Designing a nanobody against a SprT-like protein

How can a binder cover oily side chains while also satisfying the charged and polar groups around them? That is the problem posed by a largely helical site on a SprT-like domain-containing protein from an unclassified Septimatrevirus, where leucine, alanine and methionine lie alongside histidine, arginine and aspartate.

Target sequence: MLTKLRNYRTIVAYKKGVSTMQHPDDVQYFERLRAIGFEIAKANNIRCLVIEPKRRAGGAYGLAYLSECRISIEVRGKELMRDGGEWAKNRYRHACNLHTLAHELAHLQEHQTHGKTGHGPRFRTYETALLAAVMQLDATSPH

Starting nanobody sequence: EVQLVESGGGVVQPGGSLRLSCVASRIDVSDDWMAWYRQTPGNQRDWLATIFPSGGTVYADSVKGRFTVSRDNAKNTVYLQMNSLRPEDTALYYCRDFDYGYWGQGTLVTVSS

Modelled complex:
């Protein structure tokens, strides 16, 4: 069962890395997100069998496949300055990507614990706890 | 290049208060996750608090109710108000941005009687 669309925004990046796995660095970056996600899932007793890149589709930046214990994450890139502004050294909206990861894992957790999931206060409690765990874990993996 | 400069650390007695500041350059603190961490010698950095672009905040259990993160967008500055300080709060305190991944150099807080 797929969750409803949660975070839809059009991310426009300068031709590369905007929403898909188009560069070898994107694969390495995604493996970092995947490792964080599996570690968080293990630490919180969340059954998560697959963390995969999401292909661009209308709407959500992430999806949770509840019956399959699977999540997909759209890697969001940084907008590139076209008007002579300074080029960003980091090609990813890392905060957004971590948020999406925690958000989809929270859906798995809420569903596995209570038999359903949404965006009510109970979901936000799970999401907040997973965000905290992500922030701590990411601090030990410098860029 | 992005710079994060913490200040406001010092020596304070248990039960005291301090306010730390983090002045950012070349990023907009209102458009990123801005967070405070602390580190004691020989240990990993511990996350304390984050302020989101929305103004929402989240805290580690160890500081919830005692520490408050806030920001002043006009000054591009993030604050950590620390109340009811304890000896175990003695640490080097860091400001961090998530999108660019920069850390400040830290400001030392010592809580001792």
């Amino acid at each position: 069962m797929l969750t409803k669309l949660r975070n839809y925004r059009t991310i426009v990046a300068y031709k590369k890395g905007v929403s898909t796995m188009q560069h070898p660095d994107d694969v390495q970056y995604f493996e970092r997100l995947r490792a964080i996600g599996f570690e968080i899932a293990k630490a919180n007793n969340i059954r998560c069998l697959v963390i995969e890149p999401k292909r661009r589709a209308g709407g959500a930046y992430g999806l949770a496949y509840l019956s399959e214990c699977r999540i997909s994450i759209e890697v969001r890139g940084k907008e590139l300055m076209r008007d002579g502004g300074e080029w960003a050294k980091n090609r990813y909206r890392h905060a957004c990507n971590l948020h999406t990861l925690a958000h989809e894992l929270a859906h798995l957790q809420e569903h596995q614990t209570h038999g359903k999931t949404g965006h009510g206060p109970r979901f936000r409690t799970y999401e907040t706890a997973l965000l905290a765990a992500v922030m701590q874990l990411d601090a030990t993996s410098p860029h | 290049e992005v710079q994060l400069v913490e200040s406001g650390g010092g020596v304070v007695q248990p039960g005291g208060s301090l306010r730390l500041s983090c002045v950012a350059s070349r990023i907009d603190v209102s458009d990123d996750w801005m967070a405070w961490y602390r580190q004691t010698p020989g240990n990993q950095r511990d996350w304390l608090a984050t302020i989101f672009p929305s103004g929402g905040t989240v805290y580690a259990d160890s500081v919830k109710g005692r520490f408050t993160v806030s920001r002043d967008n006009a000054k591009n500055t993030v604050y950590l108000q620390m109340n009811s300080l304890r000896p175990e709060d003695t640490a080097l305190y860091y400001c961090r941005d998530f999108d660019y991944g920069y850390w400040g150099q830290g400001t030392l807080v010592t809580v001792s009687s």

Residues are numbered sequentially along each chain, not by an antibody convention. Every structure and every effect on binding described here is computed rather than measured. Each trial mutates the baseline, meaning the best nanobody so far, in its binding loops: CDR1, CDR2 and CDR3.

Q: What does Asp99Ala, in CDR3, do to the starting design?

A: Predicted binding is reduced. The binder's Asp99 packs against target Arg93, forms a salt bridge with it, and hydrogen bonds to the backbone of target His94 and Ala95. Alanine's methyl group offers neither charge nor hydrogen bonds, which probably explains why the variant has no reliable modelled placement.

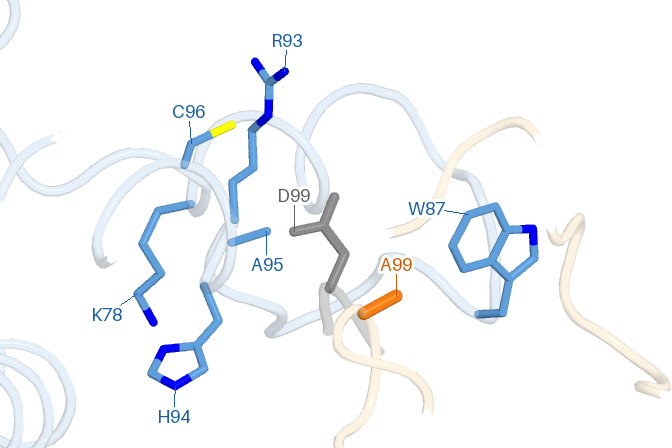
Asp99Ala near target Arg93, His94 and Ala95, with the old side chain gray, the new one orange and target residues blue. Throughout, dashed lines are the polar contacts of just the one model drawn; the text goes by what most predictions agree on, which may be fewer bonds.

Q: How does CDR3 respond to Arg96Tyr + Gly101Asn + Tyr102Phe?

A: Predicted affinity is far lower. The binder's Arg96 has a salt bridge to target Asp138, though it also sits near the like charge of target Arg32. The other two positions make no steady contact. Losing the bridge may matter, but the variant's position is uncertain and the three effects cannot be separated.

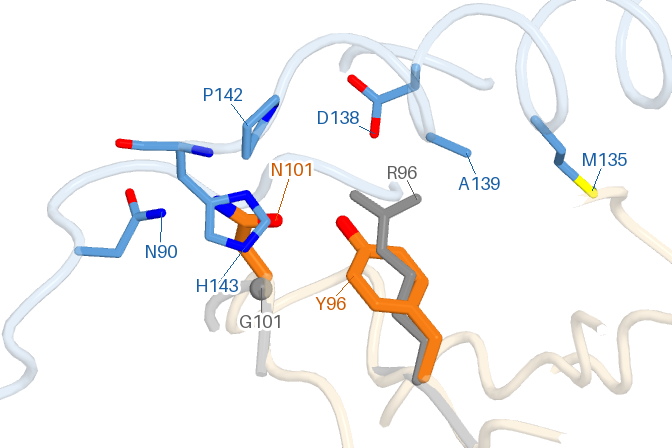
Arg96Tyr and Gly101Asn, overlaid on the baseline's pose, near target Asn90, Asp138 and Ala139.

Q: What follows from Phe52Met + Ser54Asp + Asp99Phe, spanning CDR2 and CDR3?

A: The variant is much less likely to bind, by the model, and finds no convincing fit. In the baseline, binder Phe52 rests on target Met135, while binder Ser54 has no regular partner. Replacing the acid beside target Arg93 with a nonpolar ring is a plausible cause, though the CDR2 mutations may contribute.

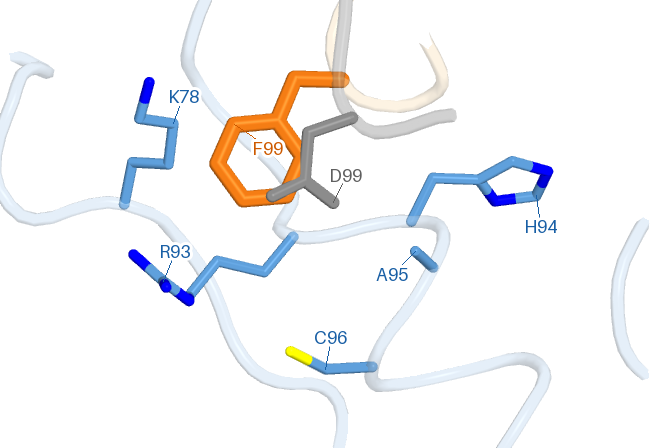
Asp99Phe beside target Arg93, His94 and Ala95.

Q: What happens with Gly101Arg alone, in CDR3?

A: Predicted binding is improved, and this becomes the baseline. Glycine makes no steady contact, whereas arginine packs against target His94. The long side chain appears to add useful surface, with no salt bridge involved. The gain comes even though binder Phe52 loses its contact with target Met135.

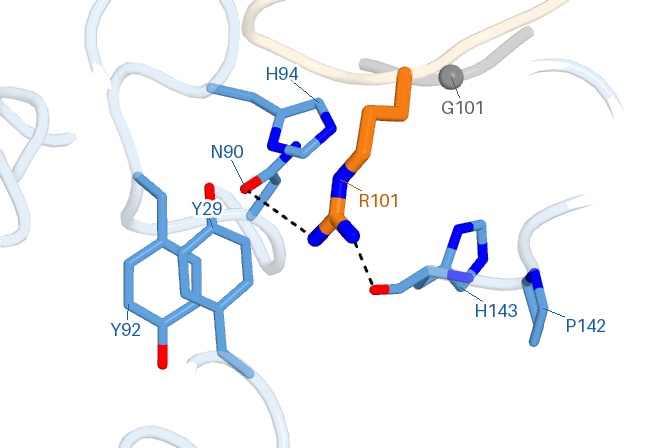
Gly101Arg with target Tyr92 and His94.

Q: With Arg101 in place, how does Arg26Ala + Phe98Leu + Tyr100Ala fare?

A: Predicted affinity is much lower, with no dependable arrangement of the complex. In CDR3, binder Phe98 lies against target Ala95, Leu98 and Met135, and binder Tyr100 against target Lys78. Binder Arg26, in CDR1, has no lasting contact. Removing both aromatic rings probably gives up too much packing.

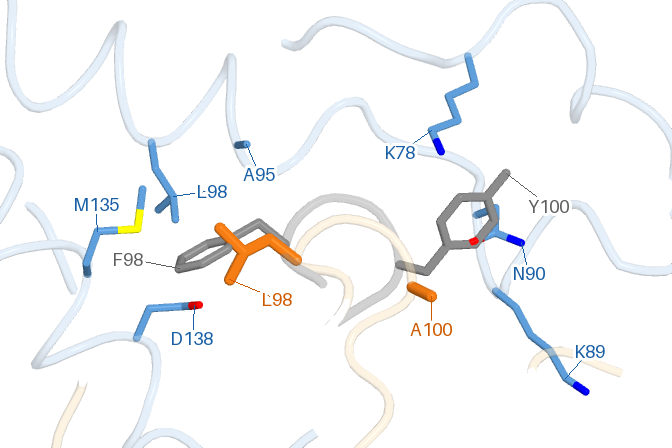
Phe98Leu and Tyr100Ala among target Lys78, Ala95, Leu98 and Met135.

Q: What is the effect of Asp32Glu + Thr50Ile + Pro53Lys, across CDR1 and CDR2?

A: Predicted binding is sharply reduced. On the baseline binder, Asp32 grazes target Ala95, Thr50 packs against target Met135, and Pro53 has no steady partner. A larger residue at 50 might crowd the methionine, or losing proline might loosen CDR2. Without a trustworthy pose, both remain guesses.

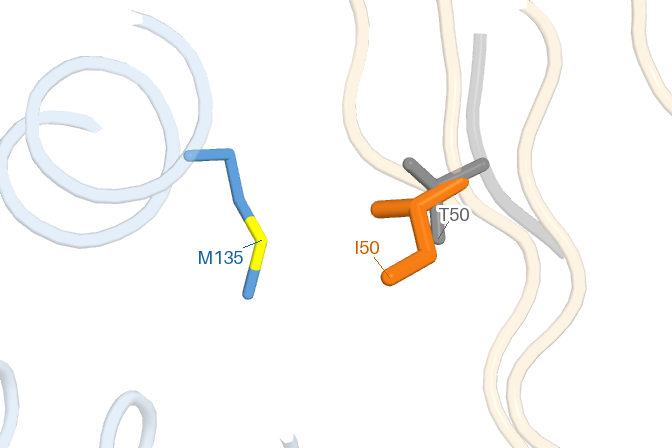
Thr50Ile next to target Met135.

Q: And Asp31Glu + Thr50Phe + Phe98Tyr, one mutation in each loop?

A: By the model, this design is far less likely to bind. Binder Asp31 has a backbone hydrogen bond with target Arg93, while binder Thr50 and Phe98 both touch target Met135. The variant cannot be placed with confidence. As in the previous trial, position 50 grows, which suggests limited room there without proving it.

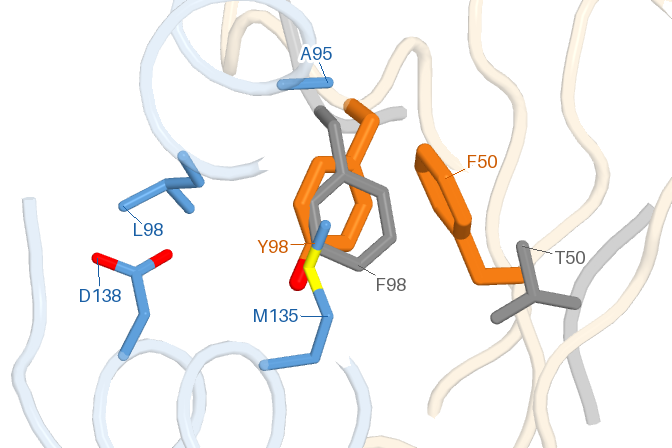
Phe98Tyr and Thr50Phe around target Leu98, Met135 and Asp138.

Q: What comes of Asp32Glu + Trp33Tyr + Phe98Tyr, in CDR1 and CDR3?

A: Predicted affinity is higher, and all three mutations join the baseline. The binder's longer Glu32 forms salt bridges with target Lys78 and Arg93. Tryptophan at binder position 33 covers target Ala95, Leu98, His99, Leu131 and Met135; the smaller tyrosine lies against Ala95, Cys96 and His99 and hydrogen bonds to that histidine. Binder Tyr98 keeps the phenylalanine's packing and adds a hydrogen bond to target Asp138.

The nanobody also shifts. Its Phe52 now meets target His99 and Leu131, and its Val58 meets target Thr128, while its framework residues Tyr37 and Gln44 lose contacts with target Met135, Ala139 and Thr140. Better pairing of polar groups may explain the gain, but no single mutation can be credited. Asp32Glu and Phe98Tyr both appear in rejected combinations above, so a group's result is no verdict on each member.

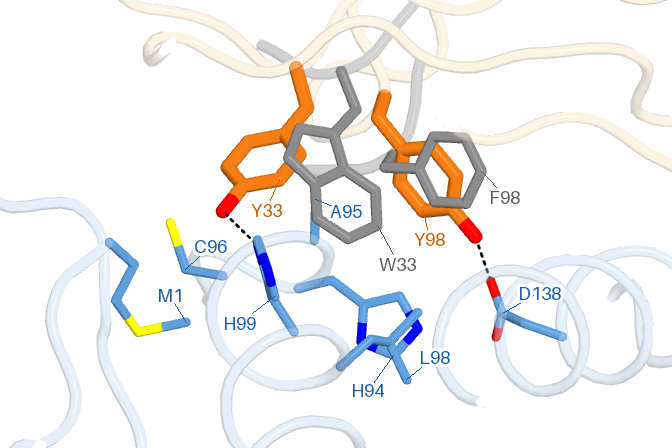
Trp33Tyr and Phe98Tyr with target Ala95, Cys96, His99 and Asp138.

Q: How does Tyr33Ser + Val58Asp + Tyr59His, in CDR1 and CDR2, compare with this baseline?

A: Predicted binding is greatly reduced, and no clear pose emerges. Serine probably cannot reach target His99 as the tyrosine does. Aspartate puts a charge where binder Val58 meets the largely nonpolar surface of target Thr128, Leu131 and Ala132. Either could be costly, whereas binder Tyr59 has only a glancing contact with Ala132 to lose.

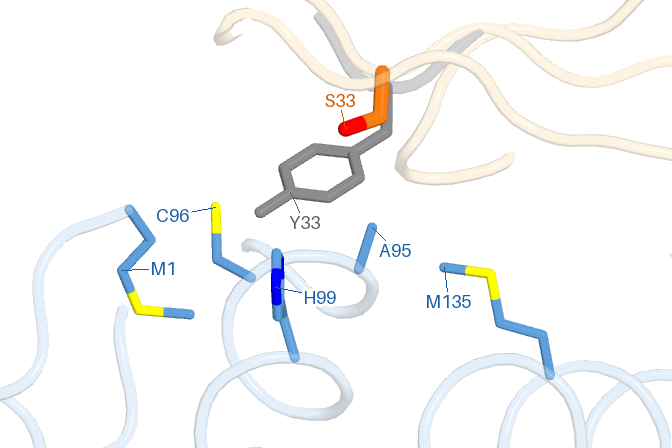
Tyr33Ser, overlaid on the baseline's pose, near target Ala95, Cys96 and His99.

Q: Where does Tyr33Trp + Val58His + Tyr98Trp leave the design?

A: It is much less likely to bind, by the model. The two tryptophans remove the hydroxyls suited to hydrogen bonding with target His99 and Asp138, and histidine replaces a compact hydrophobic residue beside target Leu131. The combined bulk may not fit, although the modelled complex is too uncertain to show this.

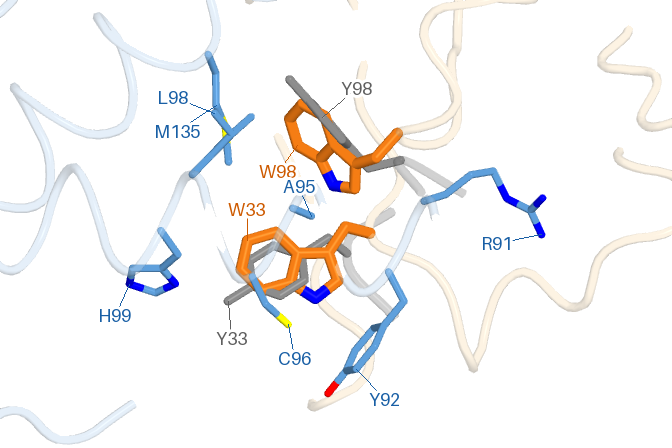
Tyr98Trp and Tyr33Trp near target Ala95, Leu98, His99 and Met135.

Q: What does the single CDR3 mutation Asp99Leu do?

A: Predicted affinity is far lower, and the binder has no settled position. Leucine branches much as aspartate does, but it cannot pair with the charge of target Arg93 or accept hydrogen bonds from the neighboring backbone. Shape alone seems insufficient here.

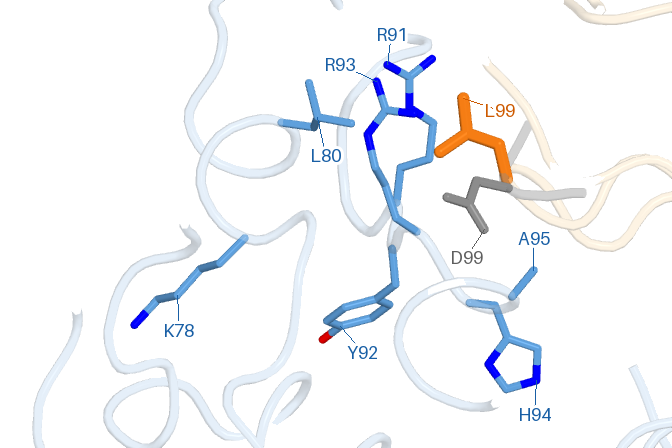
Asp99Leu beside target Arg93, His94 and Ala95.

Q: What results from exchanging three tyrosines, in Tyr33Ser + Tyr100Asp + Tyr102Asn?

A: Predicted binding is heavily reduced, with no credible pose. In CDR3, binder Tyr100 and Tyr102 only brush target Lys78 and Asp83, respectively. Binder Tyr33 has more at stake, with its ring packing and hydrogen bond at target His99, so its loss is the likeliest cause, though this trial does not isolate it.

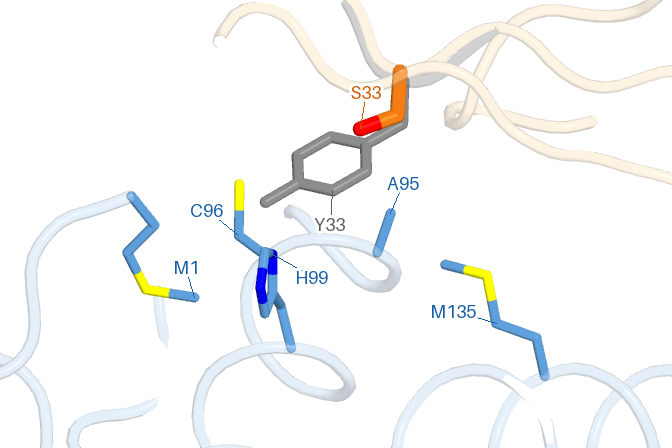
Tyr33Ser, superimposed on the baseline's pose, with target Cys96, His99 and Met135.

Q: How does Tyr100Asn, in CDR3, fare by itself?

A: The model makes it less likely to bind. Like the tyrosine, asparagine lightly touches target Lys78, and it also grazes target Asn90. Elsewhere, binder Val58 loses its packing against target Thr128. These small changes do not clearly explain the result.

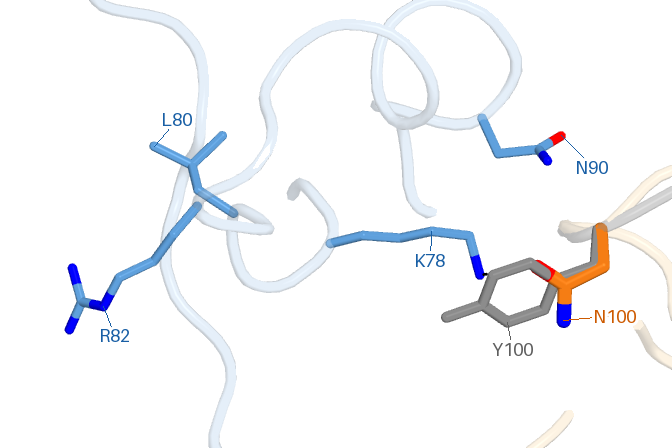
Tyr100Asn near target Lys78 and Asn90.

Q: What happens when Asp99Asn turns a CDR3 acid into an amide?

A: Predicted affinity is much lower. Asparagine keeps the packing against target Arg93 and the hydrogen bonds to the backbone of target His94 and Ala95, but the salt bridge disappears. Binder Glu32 also loses its bridge to Arg93, and binder Arg101 comes near the like charge of target Arg32. Since size and hydrogen bonding are preserved, the negative charge itself appears to matter.

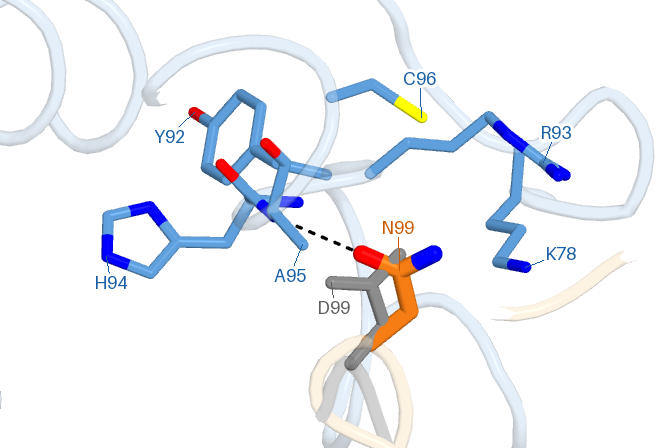
Asp99Asn with target Arg93, His94 and Ala95.

Q: What is the effect of Phe52Leu, in CDR2?

A: Predicted binding is improved, and the mutation is carried into the baseline. Leucine packs against target His99 and Leu131, just as phenylalanine does. The smaller, more flexible side chain may fit that surface more comfortably, but the contacts alone do not reveal why.

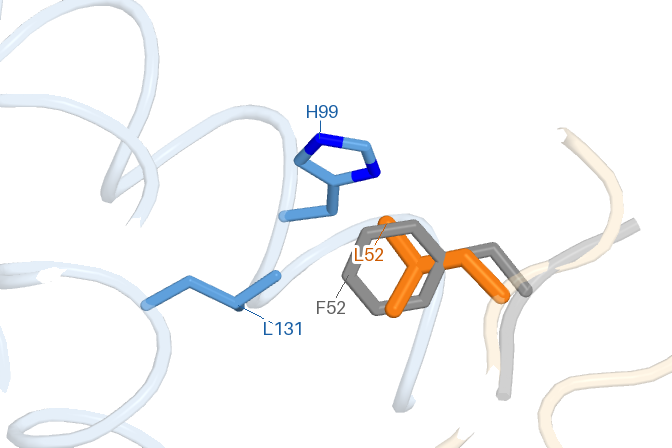
Phe52Leu against target His99 and Leu131.

Q: With Leu52 in place, what does Tyr33Asp do in CDR1?

A: The variant is far less likely to bind, by the model, and its placement is unresolved. Aspartate can form hydrogen bonds, but it lacks the ring that covers target Ala95, Cys96 and His99. Lost packing and the cost of partly burying a charge are both reasonable explanations.

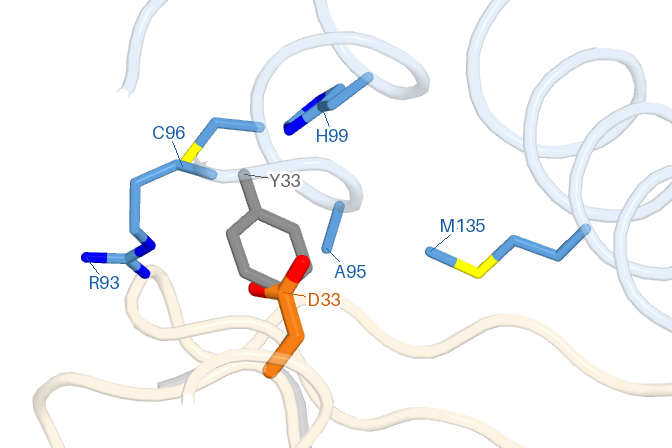
Tyr33Asp, overlaid on the baseline's pose, near target Ala95, Cys96 and His99.

Q: And Asp31Tyr, in the same loop?

A: Predicted binding is essentially unchanged, so the baseline keeps aspartate. Either side chain only skims target Arg93, which suggests a tolerant position at the rim. Binder Tyr100 gains packing against target Ala88, while binder Asp99 loses a backbone hydrogen bond with target Asn90.

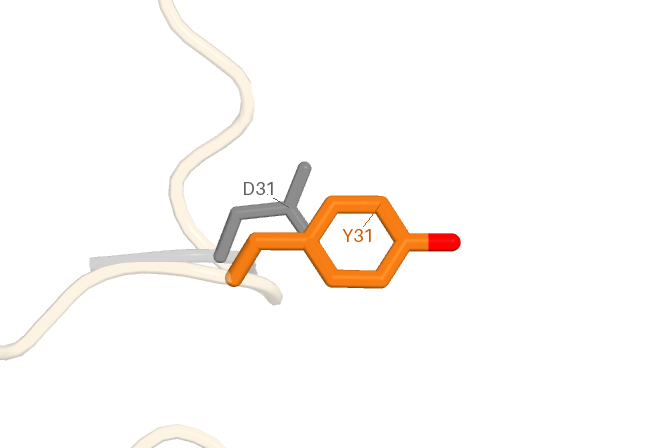
Asp31Tyr, with no target residue close enough to be drawn.

Q: How does Tyr98His, in CDR3, affect the design?

A: Predicted affinity is lower. Histidine still touches target Ala95 and Met135, but loses the packing against target Leu98 and the hydrogen bond to target Asp138. Binder Thr50 also parts from Met135. The smaller ring seems too short to serve both the hydrophobic patch and the acid beside it.

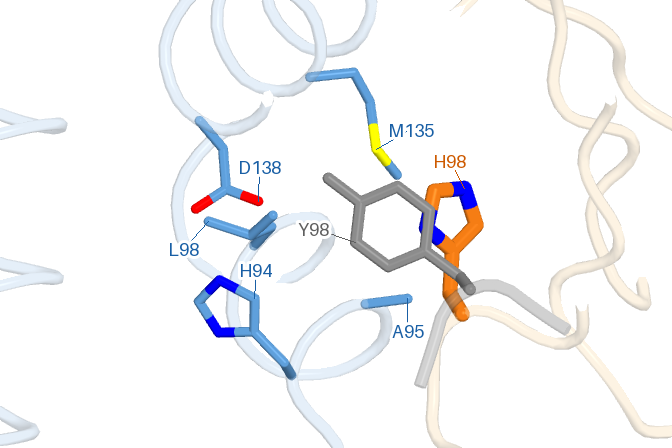
Tyr98His among target Ala95, Leu98, Met135 and Asp138.

The best design overall carries Asp32Glu + Trp33Tyr + Phe52Leu + Phe98Tyr + Gly101Arg. Its predicted affinity is far higher than that of the starting nanobody, and its interface is modelled with confidence.

Final nanobody sequence: EVQLVESGGGVVQPGGSLRLSCVASRIDVSDEYMAWYRQTPGNQRDWLATILPSGGTVYADSVKGRFTVSRDNAKNTVYLQMNSLRPEDTALYYCRDYDYRYWGQGTLVTVSS

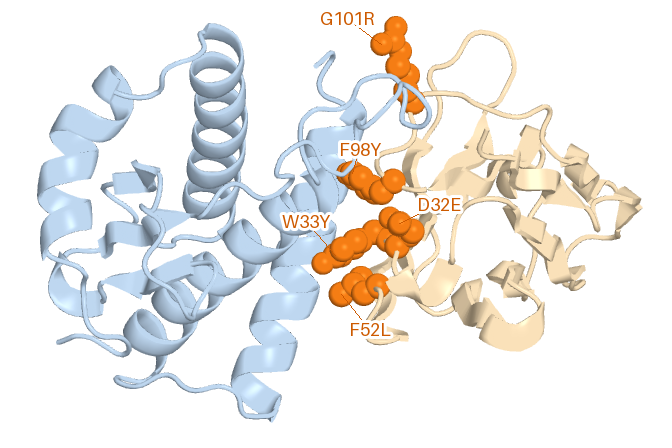
The whole final complex, with the target pale blue, the binder pale orange and the side chains that differ from the start as orange spheres.

For this target, the predictions favor acidic binder residues around target Arg93. In the final model, binder Glu32 holds the salt bridge to it, while binder Asp99 packs against it and hydrogen bonds to the backbone of target His94 and Ala95. Every replacement tried at binder position 99 reduces predicted binding, even asparagine.

Over the helical surface, the predictions favor rings that both pack and hydrogen bond: binder Tyr33 toward target His99, and binder Tyr98 across target Ala95, Leu98 and Met135 to Asp138. They also favor modest, uncharged side chains in CDR2, where binder Thr50, Leu52 and Val58 join framework Trp47 in covering the target helix from Thr128 to Gln136. Arginine is preferred to glycine at binder position 101, although its contact with target His94 is not among those that define the final interface.

By the model, the things to avoid are neutralizing binder position 99 and shortening the tyrosines at 33, 98 or 100. Added bulk at 50 and charged or polar residues at 58 also look unfavorable, though that evidence comes only from combined mutations.